The target is molybdenum cofactor cytidylyltransferase from Actinomycetota.

Target sequence: MVEASGAYGGDVSAVVLAAGAARRFGGGKLLAEVGGRPLIHHALLNLADAPVGETIVVVGAGAEGIREACKAFEVRVVENPEWAAGQSTSVRAGILACGPEARAVVVLLGDQPFVGKEAIKKLIAAFEGGARVAVATYGGRRRNPVLFAREAWPLLVEELSGDEGARSVLRRHPGIVVEVPCDGVAEPTDVDTREDLENLGGMHQEGHQYKIKRKEEMP

Starting minibinder sequence: MKLPIKEALEEFVRRGLLNVKPGSGSTLEDQRRQAQNLLVMIAGYTPEEVTSPENVEAILRAIEELR

All structures and effects on binding described here are computed predictions, not measurements.

## Trial 1: Leu17Lys/Met41Ile

The binder's loop residue Leu17 grazes target Leu96, while Met41, on helix 2, rests against target Pro154 and Val157. Is binding better after Leu17Lys/Met41Ile, or not?

Better, the prediction says, and both mutations are kept. Lys17 still only grazes, while Ile41 adds target Trp153. Its branched side chain may suit this nonpolar patch, but neither mutation can be credited alone.

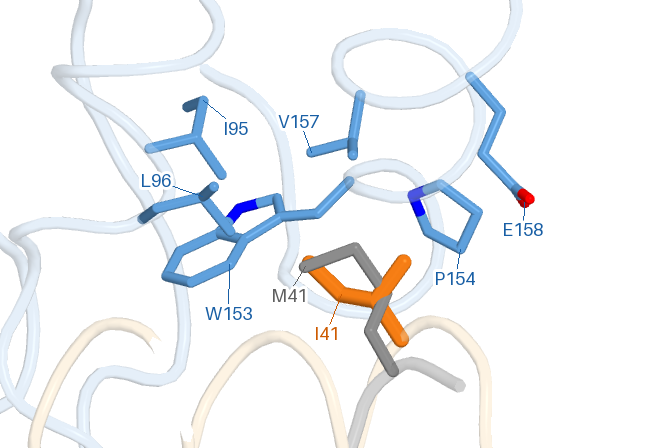
Met41Ile near target Trp153, Pro154 and Val157, with the old side chain gray, the new one orange and target residues blue. Dashes in these pictures mark polar contacts in a single prediction; the text goes by what most predictions agree on, which may be fewer bonds.

## Trial 2: Val40Ile

Binder Val40, on helix 2, just reaches target Arg150. Were the binder to carry Val40Ile, how would it fare against the best design so far?

Likely better, so Ile40 stays. It brushes target Pro100 and Arg150, and binder Arg33 now leans on target Ala97. The extra carbon may subtly reseat the helix.

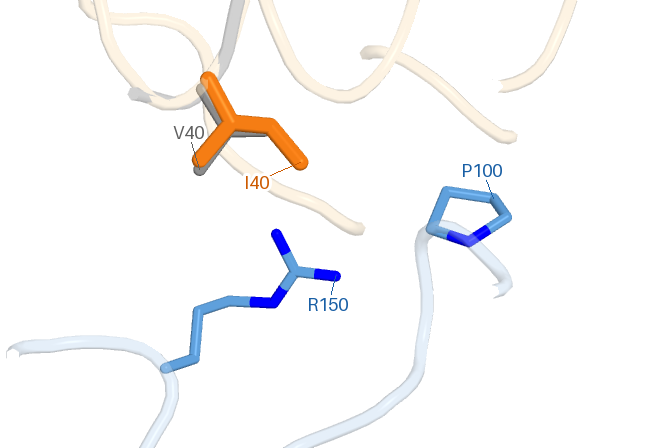
Val40Ile beside target Pro100 and Arg150.

## Trial 3: Ser26Tyr/Gln34Met

The binder's loop residue Ser26 has no lasting contact. Gln34, on helix 2, touches target Leu96 and shares a backbone hydrogen bond with it. Is binding diminished in the Ser26Tyr/Gln34Met variant?

No, predicted binding is enhanced, and both mutations carry forward. Tyr26 lies against target Val78, Asn80 and Pro81, hydrogen bonding to Asn80. Met34 keeps the old contacts and adds target Ala93 and Ala97, while binder Asp30 reaches Val78. Either mutation could help by burying more surface.

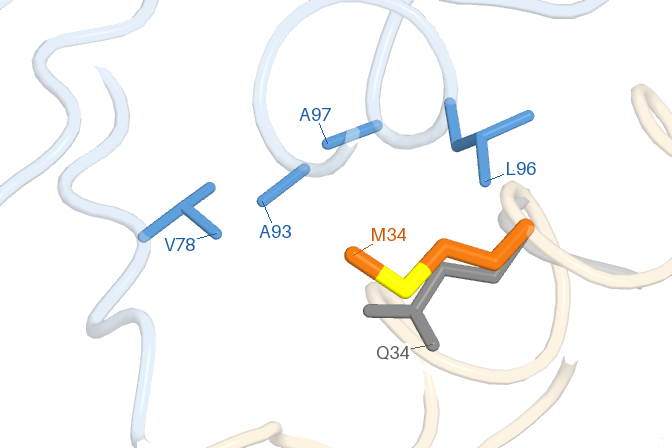
Gln34Met among target Val78, Ala93, Leu96 and Ala97.

## Trial 4: Lys17Leu/Asn37Trp

Binder Lys17 skims target Leu96. Asn37, on helix 2, hydrogen bonds to target Arg150 and the backbone of Leu96 and Cys98. Is the Lys17Leu/Asn37Trp variant a weaker or stronger partner?

Far weaker, by prediction, so it is dropped. Leu17 meets target Val157 and Glu158, and Trp37 spreads to target Pro100 and Trp153, but of asparagine's hydrogen bonds only that to Cys98 survives. Binder Glu29 also loses its salt bridge to target Arg76. Added bulk probably cannot replace a precise polar fit.

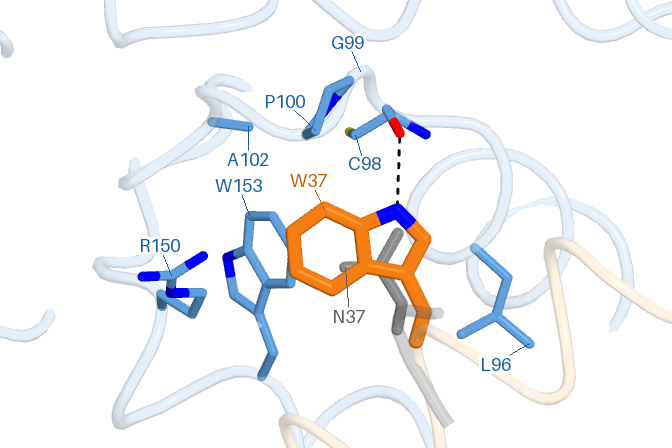
Asn37Trp among target Leu96, Cys98, Pro100, Arg150 and Trp153.

## Trial 5: Lys17Arg/Ile40Tyr

Binder Lys17 lightly touches target Leu96, as Ile40 does target Pro100 and Arg150. Tighter or looser binding after Lys17Arg/Ile40Tyr?

Looser, as modelled, and neither is kept. Arg17 remains peripheral, while Tyr40 presses on Arg150. These contacts do not explain the decline.

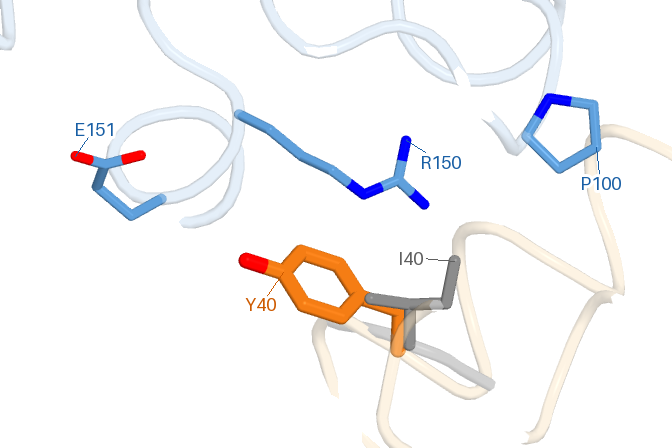
Ile40Tyr near target Pro100, Arg150 and Glu151.

## Trial 6: Arg33Gln/Gln36Tyr

On binder helix 2, Arg33 forms a salt bridge with target Glu54 and a hydrogen bond to the backbone of target Ala97, while Gln36 rests on target Pro100. Does Arg33Gln/Gln36Tyr improve binding, or not?

It does not. Predicted binding is far worse, and the pair is discarded. Gln33 makes only glancing contacts, Tyr36 makes no steady ones, and the binder shifts. Losing arginine's charge and reach is a plausible cause, though Tyr36 may contribute.

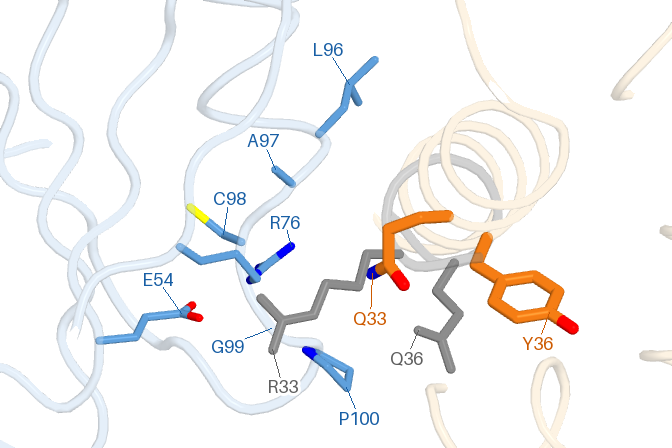
Arg33Gln/Gln36Tyr with target Glu54, Arg76, Ala97 and Pro100.

## Trial 7: Asn19Gln/Met34Arg

The binder's loop residue Asn19 brushes target Pro81, and Met34 covers target Ala93, Leu96 and Ala97. How would a binder carrying Asn19Gln/Met34Arg fare?

Likely worse than the best design so far, which stands. Gln19 loses touch with the target, and Arg34 retains Leu96 but neither alanine. A charged tip probably suits this nonpolar surface poorly.

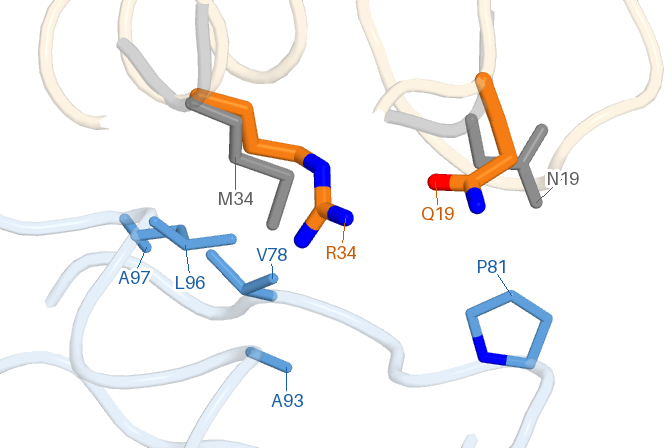
Asn19Gln/Met34Arg with target Pro81, Ala93, Leu96 and Ala97.

## Trial 8: Tyr26Ala/Thr27Lys

Binder Tyr26 lies along target Val78, Asn80 and Pro81, and its loop neighbour Thr27 grazes target Arg76. Does Tyr26Ala/Thr27Lys diminish binding?

Yes, computed binding is diminished, and the pair is set aside. Neither new residue holds a contact, and the missing ring seems the likelier cause.

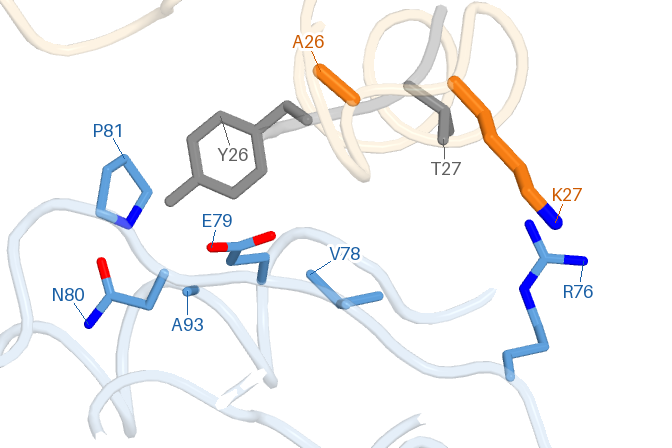
Tyr26Ala/Thr27Lys near target Arg76, Val78, Asn80 and Pro81.

## Trial 9: Gln36Arg

Binder Gln36 sits against target Pro100. Does Gln36Arg make a weaker or stronger partner?

Much weaker, it appears from the prediction, so Gln36 stays. Arg36 only skims target Cys98 and Pro100. Binder Glu29 loses target Arg76, and binder Lys17 approaches the like-charged target Arg92. Despite new polar contacts elsewhere, the long, charged side chain seems to unsettle the interface.

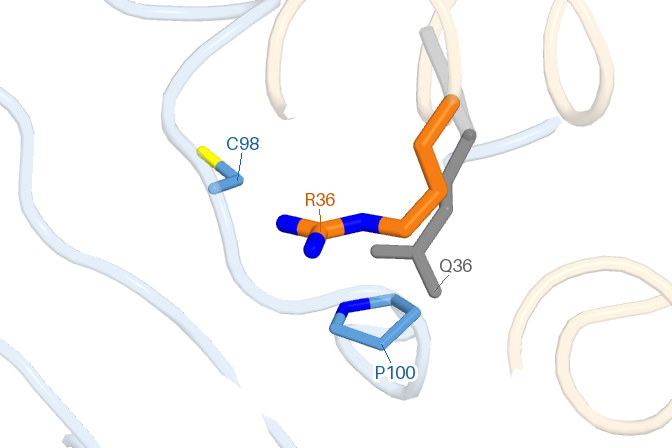
Gln36Arg beside target Cys98 and Pro100.

## Trial 10: Asn37Arg/Ile41Arg

Binder Asn37 hydrogen bonds to the target's backbone and Arg150, while Ile41 now meets target Pro154 and Val157. Tighter or looser after Asn37Arg/Ile41Arg?

Far looser, by prediction, and both are dropped. The binder cannot be placed reliably, so its new contacts are unknown. Arginines may be too long for these sites and may be repelled by Arg150.

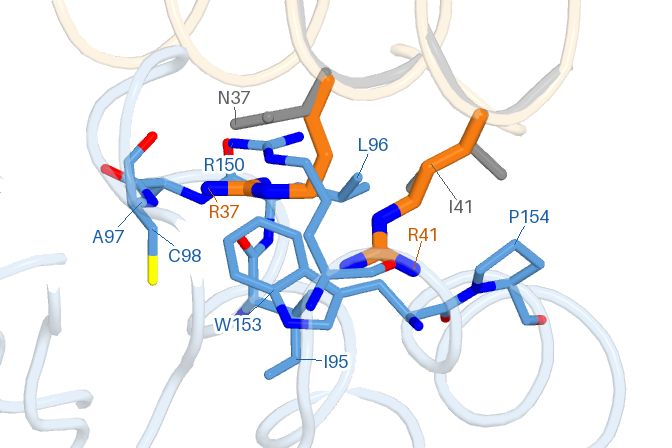
Asn37Arg/Ile41Arg laid onto the earlier design's pose, near target Leu96, Cys98, Arg150 and Pro154.

## Trial 11: Thr51Tyr

Binder Thr51, on helix 3, contacts target Pro100 and Glu101. Is binding better after Thr51Tyr, or not?

It is predicted to be far worse, so Thr51 remains. Tyr51 keeps only Pro100. Binder Ile41 and Ile42 gain contacts, but Tyr26 loses target Val78 and Glu29 loses target Arg76. The large ring may tilt the binder.

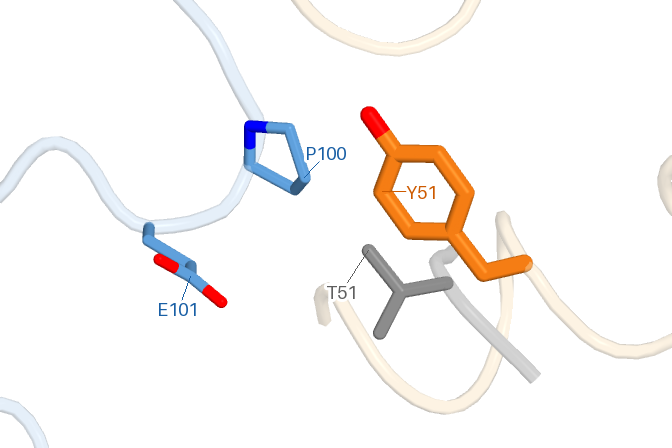
Thr51Tyr beside target Pro100 and Glu101.

## Trial 12: Ile41Met/Thr51Val

Binder Ile41 touches target Pro154 and Val157, and Thr51 touches target Pro100 and Glu101. Were the binder to carry Ile41Met/Thr51Val, how would it fare?

Likely on par with the best design so far, which is retained. Met41 adds target Trp153, and Val51, shaped much like threonine, keeps the same partners. Unless their effects cancel, both mutations seem tolerated.

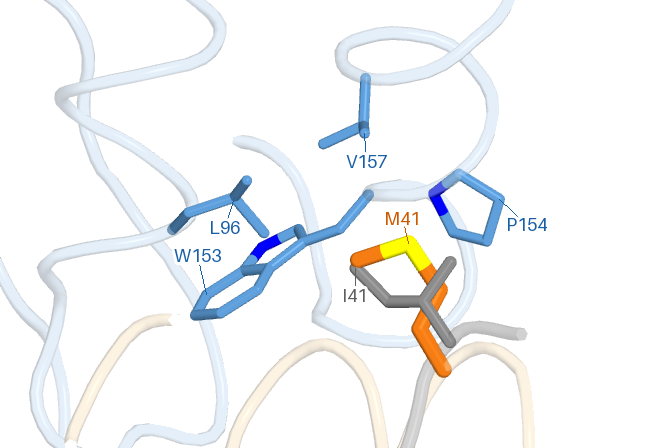
Ile41Met near target Trp153, Pro154 and Val157.

## Trial 13: Asn19Asp/Gln36His

Binder Asn19 just reaches target Pro81, and Gln36 leans on target Pro100. Is binding diminished in the Asn19Asp/Gln36His variant?

Yes, as modelled, and neither mutation is adopted. Asp19 has no steady partner. His36 keeps Pro100, but binder Glu29 loses its salt bridge and Thr51 loses target Glu101. The ring may alter how the helices sit, though Asp19 could also matter.

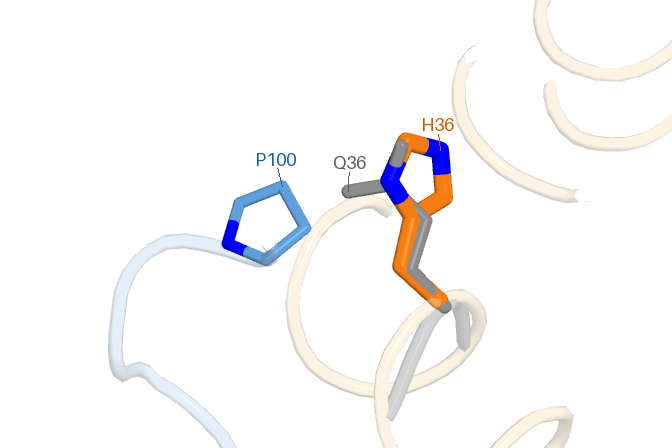
Gln36His beside target Pro100.

## Trial 14: Met34Lys

Binder Met34 spans target Ala93, Leu96 and Ala97. Is the Met34Lys variant a weaker or stronger partner?

Weaker, the prediction suggests, so Met34 stays. Like arginine, lysine keeps Leu96 and gives up the alanines, while binder Tyr26 and Asp30 lose target Val78. This lone mutation supports the inference that the site prefers a nonpolar side chain.

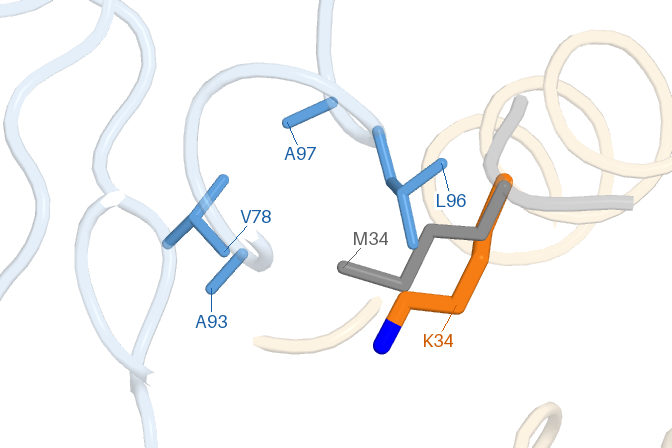
Met34Lys among target Val78, Ala93, Leu96 and Ala97.

## Trial 15: Tyr26Ala

Binder Tyr26 covers target Val78 and Pro81 and hydrogen bonds to target Asn80. Tighter or looser after Tyr26Ala alone?

Looser, as computed, and tyrosine is retained. Ala26 makes no lasting contact, and binder Asp30 and Met34 lose target Val78 and Ala93, respectively. The ring apparently matters in itself and may steady its neighbours.

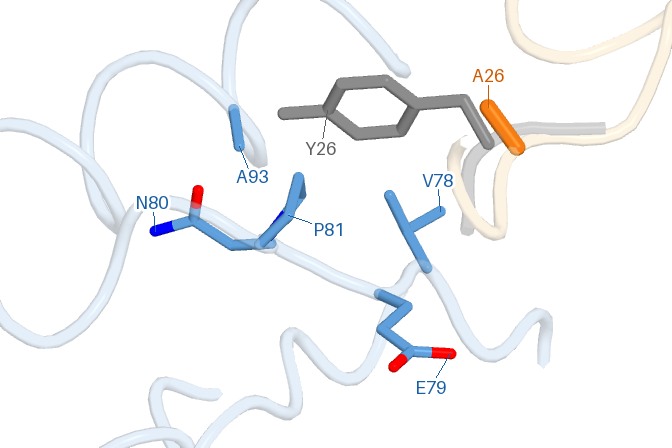
Tyr26Ala near target Val78, Asn80, Pro81 and Ala93.

## Trial 16: Gln36Leu

Binder Gln36 has target Pro100 as its partner. Is binding better after Gln36Leu, or not?

It is expected to be worse, so the mutation is dropped. Leu36 still meets Pro100, but binder Glu29 eases away from target Arg76, and Thr51 from target Glu101. Touching the proline seems insufficient; glutamine's shape and neutral polarity may both count.

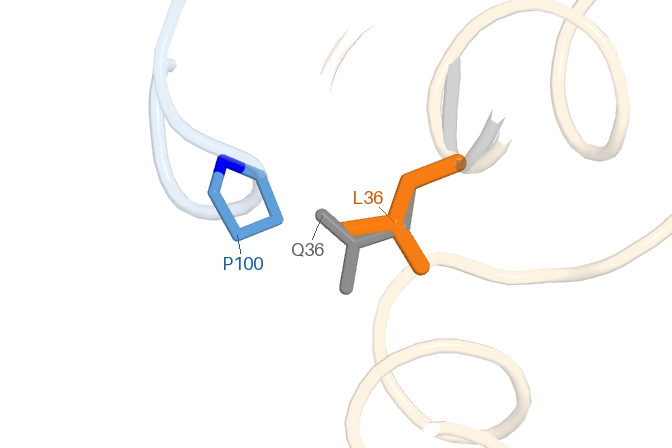
Gln36Leu beside target Pro100.

## Trial 17: Tyr26Ser/Leu60Lys

Binder Tyr26 rests on target Val78, Asn80 and Pro81, while Leu60, on helix 4, has no steady target contact. How would the binder fare with Tyr26Ser/Leu60Lys?

Likely far worse than the best design so far, so neither is kept. Ser26 merely brushes target Glu79, and binder Met34 loses both target alanines. Lys60 stays off the interface. The drop exceeds that for Tyr26Ala, so Lys60 may disturb the binder's own fold, though no trial isolates it.

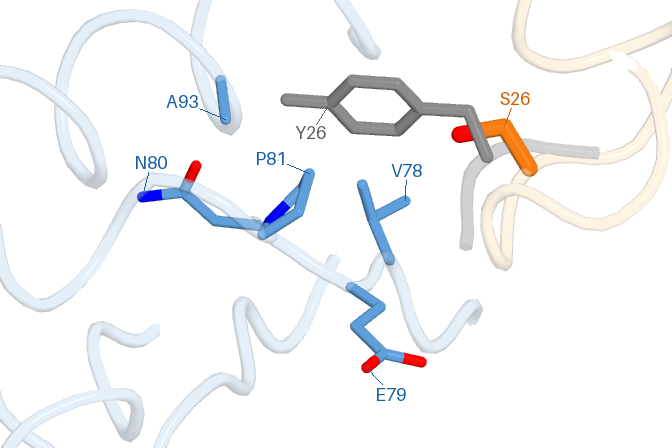
Tyr26Ser near target Val78, Glu79, Asn80 and Pro81.

## What the target wants

The best design overall comes from trial 3 and carries Leu17Lys/Ser26Tyr/Gln34Met/Val40Ile/Met41Ile. It is predicted to bind far better than the start, with a confidently modelled interface.

Final sequence: MKLPIKEALEEFVRRGKLNVKPGSGYTLEDQRRMAQNLLIIIAGYTPEEVTSPENVEAILRAIEELR

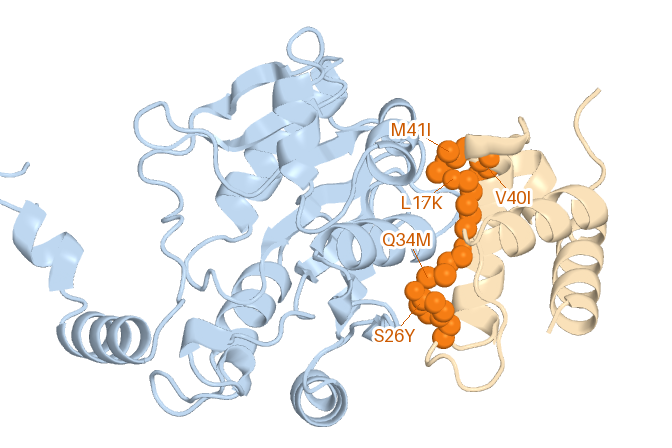
The final complex, with the target pale blue, the binder pale orange and side chains that differ from the start as orange spheres.

The predictions favor an interface carried by binder helix 2 and an aromatic loop residue, Tyr26, lying across target Val78, Asn80 and Pro81. On the helix, they favor acidic Glu29 and Asp30 facing target Arg76, positive Arg33 reaching target Glu54, neutral Gln36 on target Pro100, and compact Asn37 hydrogen bonding to the target's backbone and Arg150. The case for Glu29 and Asp30 rests on contacts alone, and that for Arg33 and Asn37 on paired mutations.

They also favor nonpolar binder side chains: Met34 and the untested Leu38 around target Leu96, isoleucine over valine at 40, and isoleucine or methionine at 41 against target Pro154 and Val157. Binder position 51 appears to suit a small, branched threonine or valine.

The predictions argue against shrinking Tyr26, putting positive charge at 34, replacing Gln36, or adding bulk at 51 and probably 37. New contacts alone are a poor guide, since several of the lowest-ranked variants gain some while losing the salt bridge between binder Glu29 and target Arg76.